# Substitutions in a nanobody designed against a YcfA family protein

A phenylalanine on a β-strand of the target, a bacterial YcfA family protein, lay at the heart of the starting nanobody's contact surface. Every structure and effect described here was computed, and none was confirmed by experiment.

Target sequence: MTKIPRVSAKDLIKFLNKRGFIFISQKGSHIKLRKLSPIKQTIIIPNHKIIRPGTLNNILKKVGITNQELIELLRN

Starting nanobody: QVQLQESGGGLVQPGGSLRLSCAASGRISSARNSSWFRQAPGKEREFVAVALGDGSRTFYADSVQGRFTVSRDDAKNTVYLQMNSLKPEDTAVYYCAISFIVRGSPYNVYWGQGTQVTVSS

Predicted complex (target, then binder):
Amino acid sequence: MTKIPRVSAKDLIKFLNKRGFIFISQKGSHIKLRKLSPIKQTIIIPNHKIIRPGTLNNILKKVGITNQELIELLRN
Amino acid sequence: QVQLQESGGGLVQPGGSLRLSCAASGRISSARNSSWFRQAPGKEREFVAVALGDGSRTFYADSVQGRFTVSRDDAKNTVYLQMNSLKPEDTAVYYCAISFIVRGSPYNVYWGQGTQVTVSS
């Protein structure tokens, strides 16, 4: 899969904040985010400068975001 | 480096109100999340409220929805938590937590030292 962008934890968190995911806690290198509305959902983000493509893909699938949606939002 | 100083805690009767303040040494206009957490004795620290970005979007824990209001005043570099209809279950140390998105830096959250809120008759 060569379509998925290389992103940092802070870039992904910035994007997920726009989707209503908020910081809840951090344990070591793992950051917990939670979407409270309309339906509660919890995800874990590794606090890395570049998130491995497999990990990023799993996170995007879990939150229902396509690679193109991520690419579009990271542009601006 | 950002330093956070909470104030406004104290003893209040059930049904009462308090307003907590969190003064920041850095510009909160660049903050991504301006949050409040609390920790009761023997419990883990839990999320209370957050103001995202410029503060126009807010989210609350179910237990405080409709009773607490988070806000920020960028001119005063301060985040507030207005707490109404207080219950004994709200008794805790309240912490301000602010995250910033700074170019070239890792994701960081800065914490205050906490302010005690006690709701008791």

Residues are numbered sequentially along each chain, without an antibody numbering scheme. The phenylalanine, target F23, was covered by binder F37, Y107, V109 and W111. Its strand neighbours I22 and I24 met nonpolar framework and CDR2 side chains, while a target helix presented K10, K14, N17 and K18 to the binder's loops. Each step made one substitution in the reference, the best design up to that point.

## Y to V at position 107

Replacing Y with V at position 107, in CDR3, was expected to reduce affinity. The tyrosine had packed against target K10, I13, F23 and I31, whereas the variant could not be placed reliably. Valine, short and branched close to the backbone, probably fitted this largely nonpolar patch poorly. The starting design remained the reference.

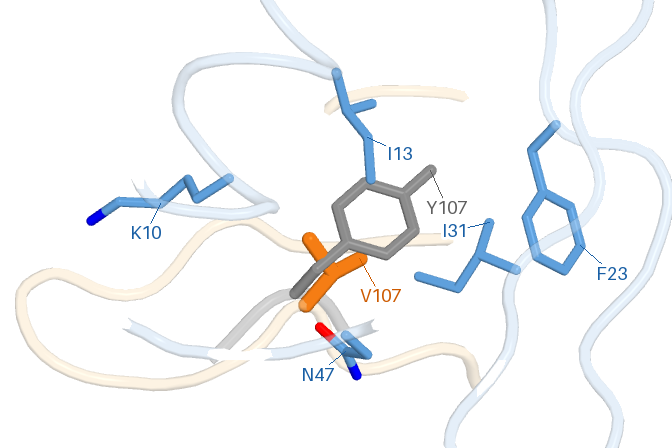
Y to V at position 107, with the old side chain in gray, the new one in orange, and target K10, I13, F23, I31 and N47 in blue. In every panel, a dashed line is a polar contact in that particular model; the text counts only contacts that most of the models share.

## G to W at position 53

Changing G to W at position 53, in CDR2, was expected to enhance affinity greatly. Glycine had made no consistent contact, but tryptophan lay against target K14, N17 and K18. Lysine has a long hydrocarbon stem, and a broad ring probably covered these stems well. Binder N33 also gained a hydrogen bond to target N17, and binder I101 packed against target K14 as binder R32 ceased to. This variant became the reference.

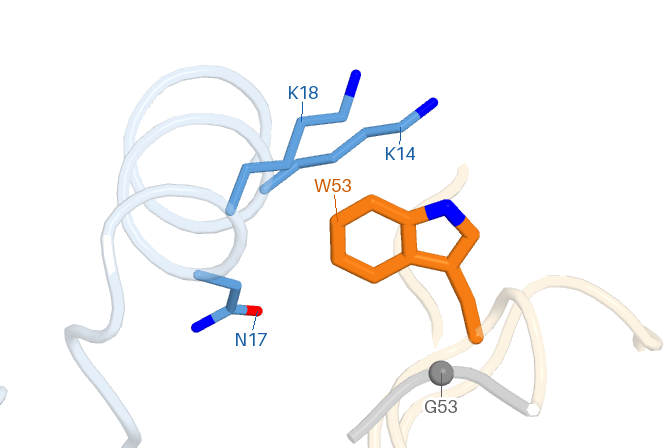
G to W at position 53, with target K14, N17 and K18.

## P to R at position 106

The substitution of P to R at position 106, in CDR3, was expected to hurt binding severely. Proline had only grazed target K10 and N47, and the variant had no dependable binding arrangement. Those light contacts did not explain so large a loss, although proline may have steadied the loop in this particular design. The proline was kept.

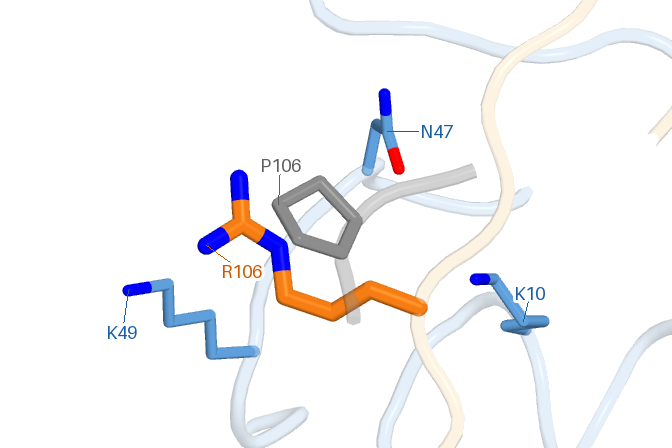
P to R at position 106, laid onto the earlier design's pose, with target K10, N47 and K49.

## Y to I at position 107

A large drop in affinity was expected from Y to I at position 107. In the reference, tyrosine covered target K10, I13, F23 and I31, and its backbone hydrogen-bonded to target N47. With isoleucine, the model found no convincing placement. Isoleucine shares valine's branch at the β-carbon, which suggested a problem of shape. Tyrosine stayed.

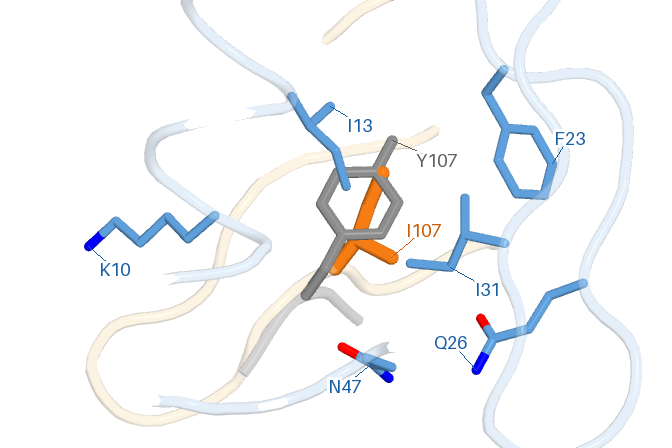
Y to I at position 107, with target K10, I13, F23, Q26, I31 and N47.

## A to E at position 31

Going from A to E at position 31, in CDR1, was expected to help binding. Alanine had no regular partner on the target, whereas glutamate formed a salt bridge with target K14. A longer, polar side chain plausibly suited the surroundings of this lysine. The glutamate joined W53 in the new reference.

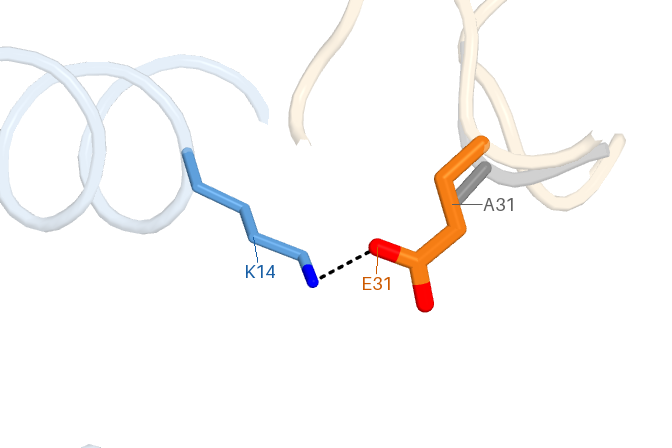
A to E at position 31, with target K14.

## R to M at position 57

Exchanging R for M at position 57, in CDR2, was expected to reduce affinity sharply. Arginine had hydrogen-bonded to the backbone of target K18, and the methionine variant's position on the target was uncertain. Methionine is long and flexible but cannot donate that bond, a likely reason for the loss. The reference was unchanged.

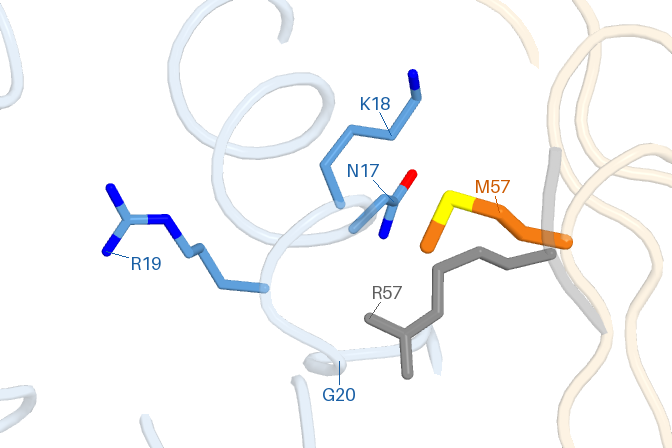
R to M at position 57, laid onto the earlier design's pose, with target N17, K18, R19 and G20.

## R to Y at position 57

R to Y at position 57 was also expected to hurt binding badly. Tyrosine only brushed target K18, without arginine's hydrogen bond, and the backbone of binder V102 lost its bond to target K10. Together, the substitutions here suggested that arginine's reach and hydrogen-bonding tip both mattered. It was retained.

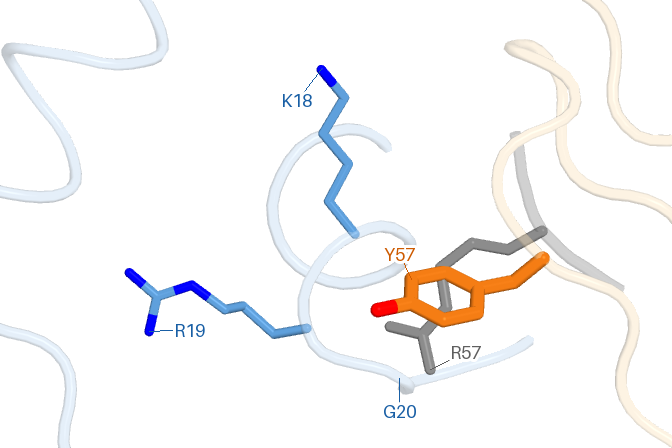
R to Y at position 57, with target K18, R19 and G20.

## E to Q at position 31

Changing E to Q at position 31 was expected to leave affinity about the same. The salt bridge with target K14 disappeared, and glutamine made no lasting contact in its place. The earlier gain over alanine therefore could not be credited simply to the charge pair, and the contacts left its cause open. Glutamate remained.

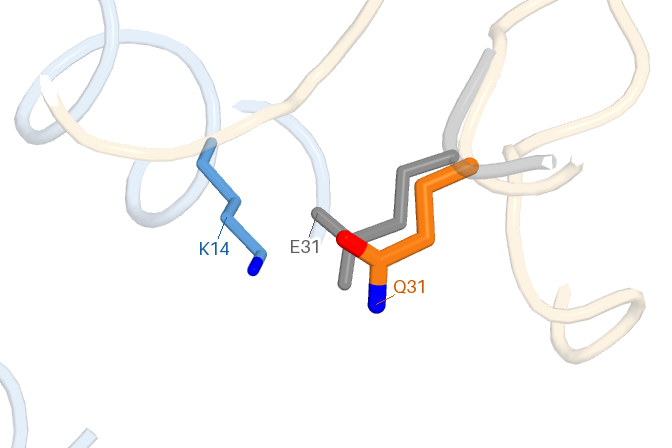
E to Q at position 31, with target K14.

## F to M at position 59

Little change in affinity was expected from F to M at position 59, in CDR2. Methionine rested against target G20 and I22, as phenylalanine had. This surface apparently did not require an aromatic ring, but with nothing gained, the reference stood.

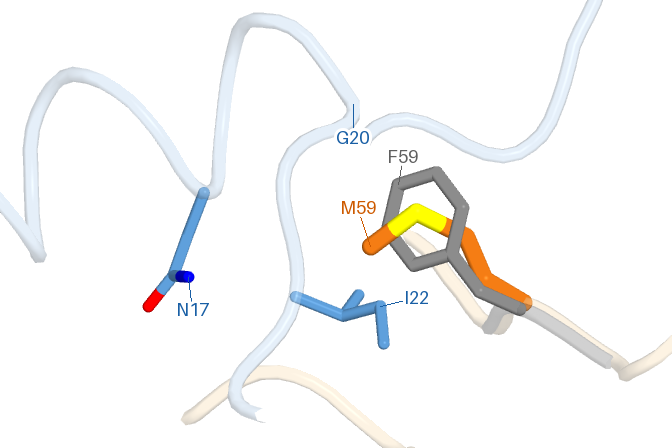
F to M at position 59, with target N17, G20 and I22.

## V to G at position 102

Trimming V to G at position 102, in CDR3, was expected to enhance affinity. Both residues hydrogen-bonded to target K10 through their backbone, so the contacts did not account for the gain. Glycine may have let the loop adopt a less strained shape. The new reference carried E31, W53 and G102.

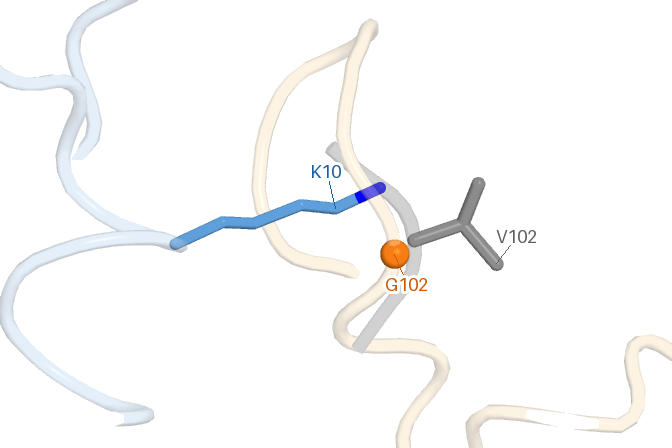
V to G at position 102, with target K10.

## P to R at position 106, with E31 and G102

On this reference, P to R at position 106 was expected to be roughly neutral for binding. Where proline had skimmed target K10 and N47, arginine bonded to the N47 backbone and packed against target N47, H48 and K49, close to the like charge of K49. Binder D62 gained a salt bridge with target K40, and the backbone of binder S105 now bonded to target S8 and the K10 backbone. Binder G102 and S105 lost their earlier bonds to target K10, and binder L52 left target K18.

These changes apparently balanced, and proline was kept. The contrast with the earlier attempt showed a dependence on the surrounding sequence, though neither E31 nor G102 could be singled out.

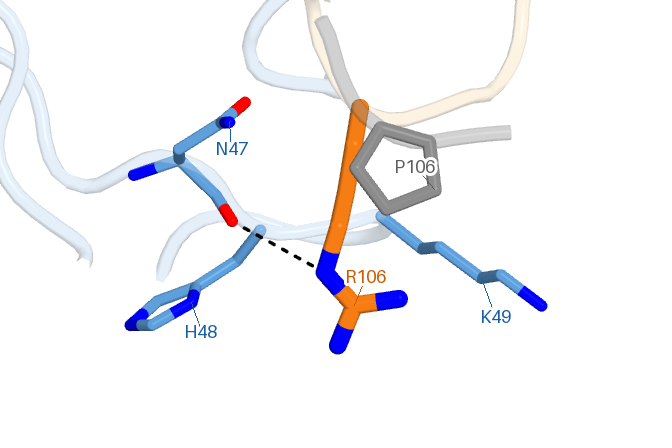
P to R at position 106, with target N47, H48 and K49.

## I to L at position 101

Swapping I for L at position 101, in CDR3, was expected to make little difference to affinity. Both isomers packed against target K14, whose stem seemed to accept either branching pattern. Isoleucine stayed in place.

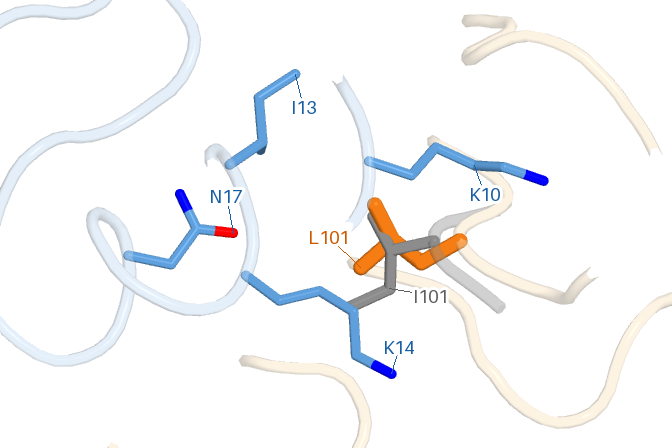
I to L at position 101, with target K10, I13, K14 and N17.

## I to Y at position 101

The substitution of I to Y at position 101 was expected to hurt binding. Tyrosine kept the contact with target K14 and also reached target K10, so touching more of the target was no guarantee of improvement. The ring may have been too bulky for a space that suited isoleucine and leucine. It was not adopted.

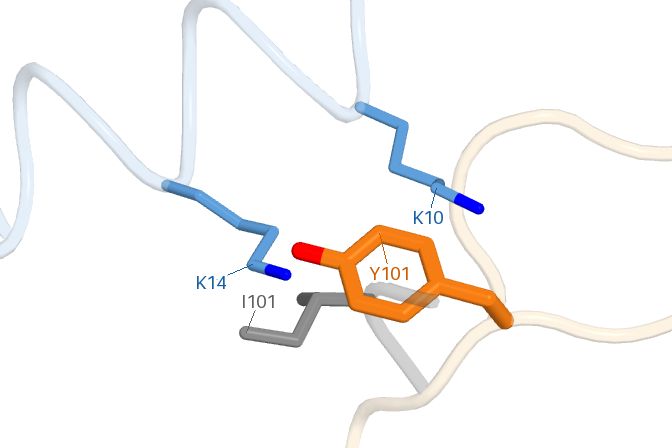
I to Y at position 101, with the old binder laid onto the new pose and target K10 and K14 drawn.

## F to T at position 59

Affinity was expected to hold roughly steady with F to T at position 59. Threonine still touched target I22 but no longer G20, and binder L52 lost its packing on target K18. Neither contact appeared essential. The reference kept phenylalanine.

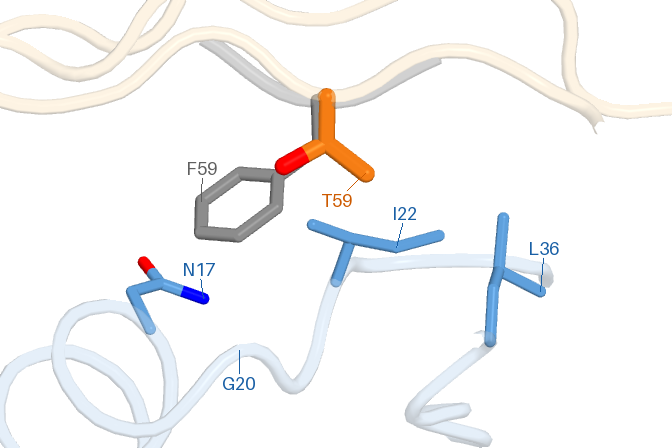
F to T at position 59, with target N17, G20, I22 and L36.

## N to D at position 33

Converting N to D at position 33, in CDR1, was expected to reduce affinity. Asparagine had hydrogen-bonded to target N17, which aspartate scarcely touched, and binder L52 again lost contact with target K18. Aspartate lacks the amide's hydrogen-bond donor, which may explain why it was unfavourable even near a lysine-rich helix. Asparagine was retained.

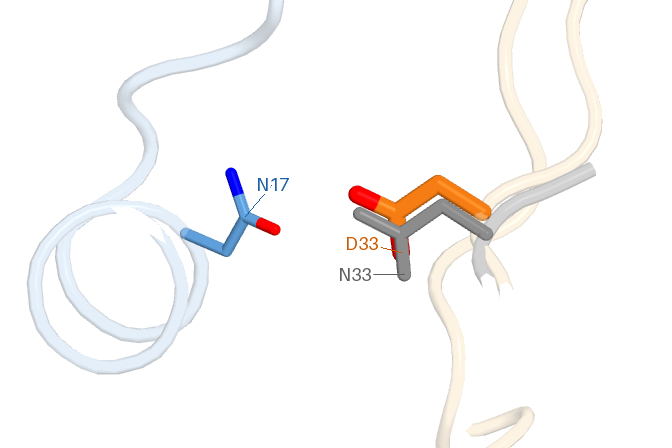
N to D at position 33, with target N17.

## Y to L at position 107

Y to L at position 107 was expected neither to help nor to hurt binding appreciably. Leucine kept the packing on target K10 and I31 and the backbone bond to target N47, but gave up target I13 and F23. Neighbours seemed to compensate, with binder I101 reaching target K10 and I13 and binder P106 settling against target N47. Leucine branches farther from the backbone than valine or isoleucine, which may explain its tolerance, although those were tried on earlier references. Tyrosine remained.

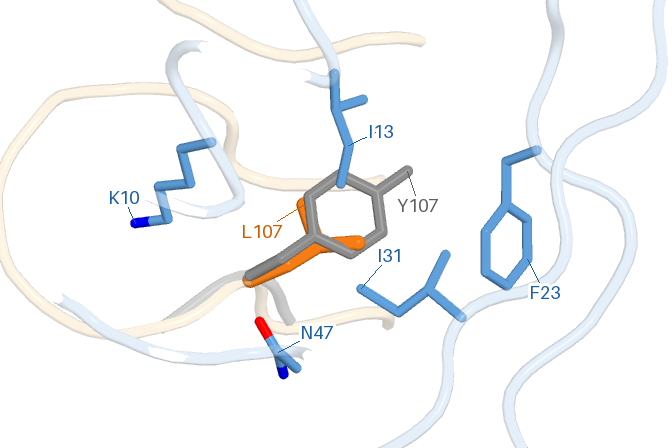
Y to L at position 107, with target K10, I13, F23, I31 and N47.

## Y to F at position 107

No appreciable shift in affinity was expected from Y to F at position 107. Phenylalanine reproduced the packing on target K10, I13, F23 and I31 and the backbone bond to target N47. The tyrosine hydroxyl thus appeared dispensable, and the reference did not change.

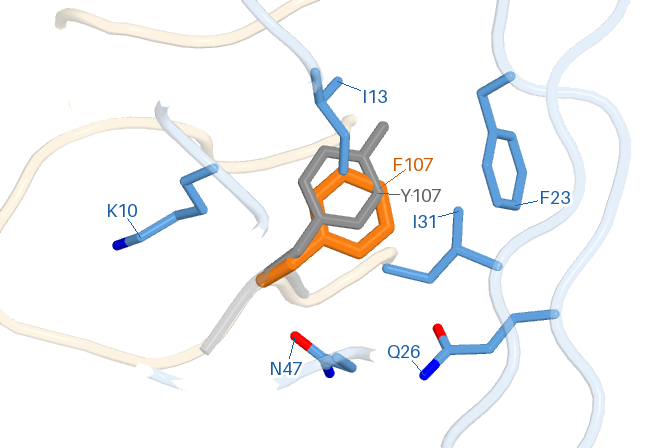
Y to F at position 107, with target K10, I13, F23, Q26, I31 and N47.

## L to Q at position 52

Replacing L with Q at position 52, in CDR2, was expected to reduce affinity greatly. Leucine had packed against target N17 and K18, whereas glutamine kept N17, left K18 and bonded to the backbone of target F21. Binder D54 lost its salt bridge with target K18, while binder D62 gained one with target K40. A polar side chain here probably disturbed the wider fit of CDR2 around K18. Leucine was kept.

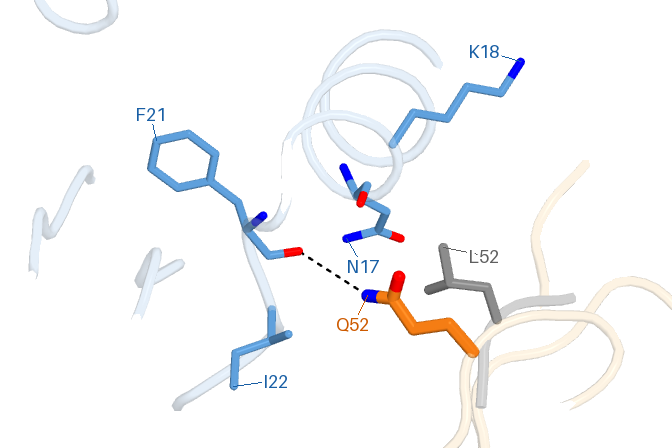
L to Q at position 52, with target N17, K18, F21 and I22.

## The resulting design

The best design carried G to W at position 53, A to E at position 31 and V to G at position 102. Its interface was modelled with confidence, and it was expected to bind far better than the starting nanobody.

Final sequence: QVQLQESGGGLVQPGGSLRLSCAASGRISSERNSSWFRQAPGKEREFVAVALWDGSRTFYADSVQGRFTVSRDDAKNTVYLQMNSLKPEDTAVYYCAISFIGRGSPYNVYWGQGTQVTVSS

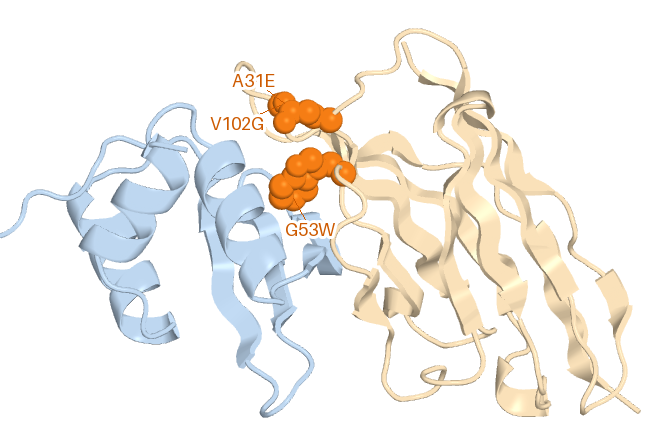
The whole final complex, with the target in pale blue, the binder in pale orange and the side chains that differ from the start as orange spheres.

## What the predictions favored

Along the target's strands, the predictions favored nonpolar cover. Binder F37, F47, V50, V109 and W111 supplied it around target I22, F23 and I24, though none was varied. Position 107 accepted tyrosine, phenylalanine or leucine, while β-branched residues were unfavourable. Position 59 was permissive.

On the target's helix, they favored nonpolar packing against K14, N17 and K18, with tryptophan at binder position 53, leucine at 52 and isoleucine or leucine at 101. Specific polar partners completed the fit: binder R57 for the target K18 backbone, binder N33 for target N17, and the untested binder D54 and S56 beside K18. Glutamate or glutamine suited position 31, and glycine suited 102.

The predictions argued against replacing R57 with methionine or tyrosine, and against glutamine at 52, aspartate at 33 and tyrosine at 101. Proline was the safer choice at 106, where the effect of arginine depended on the rest of the binder.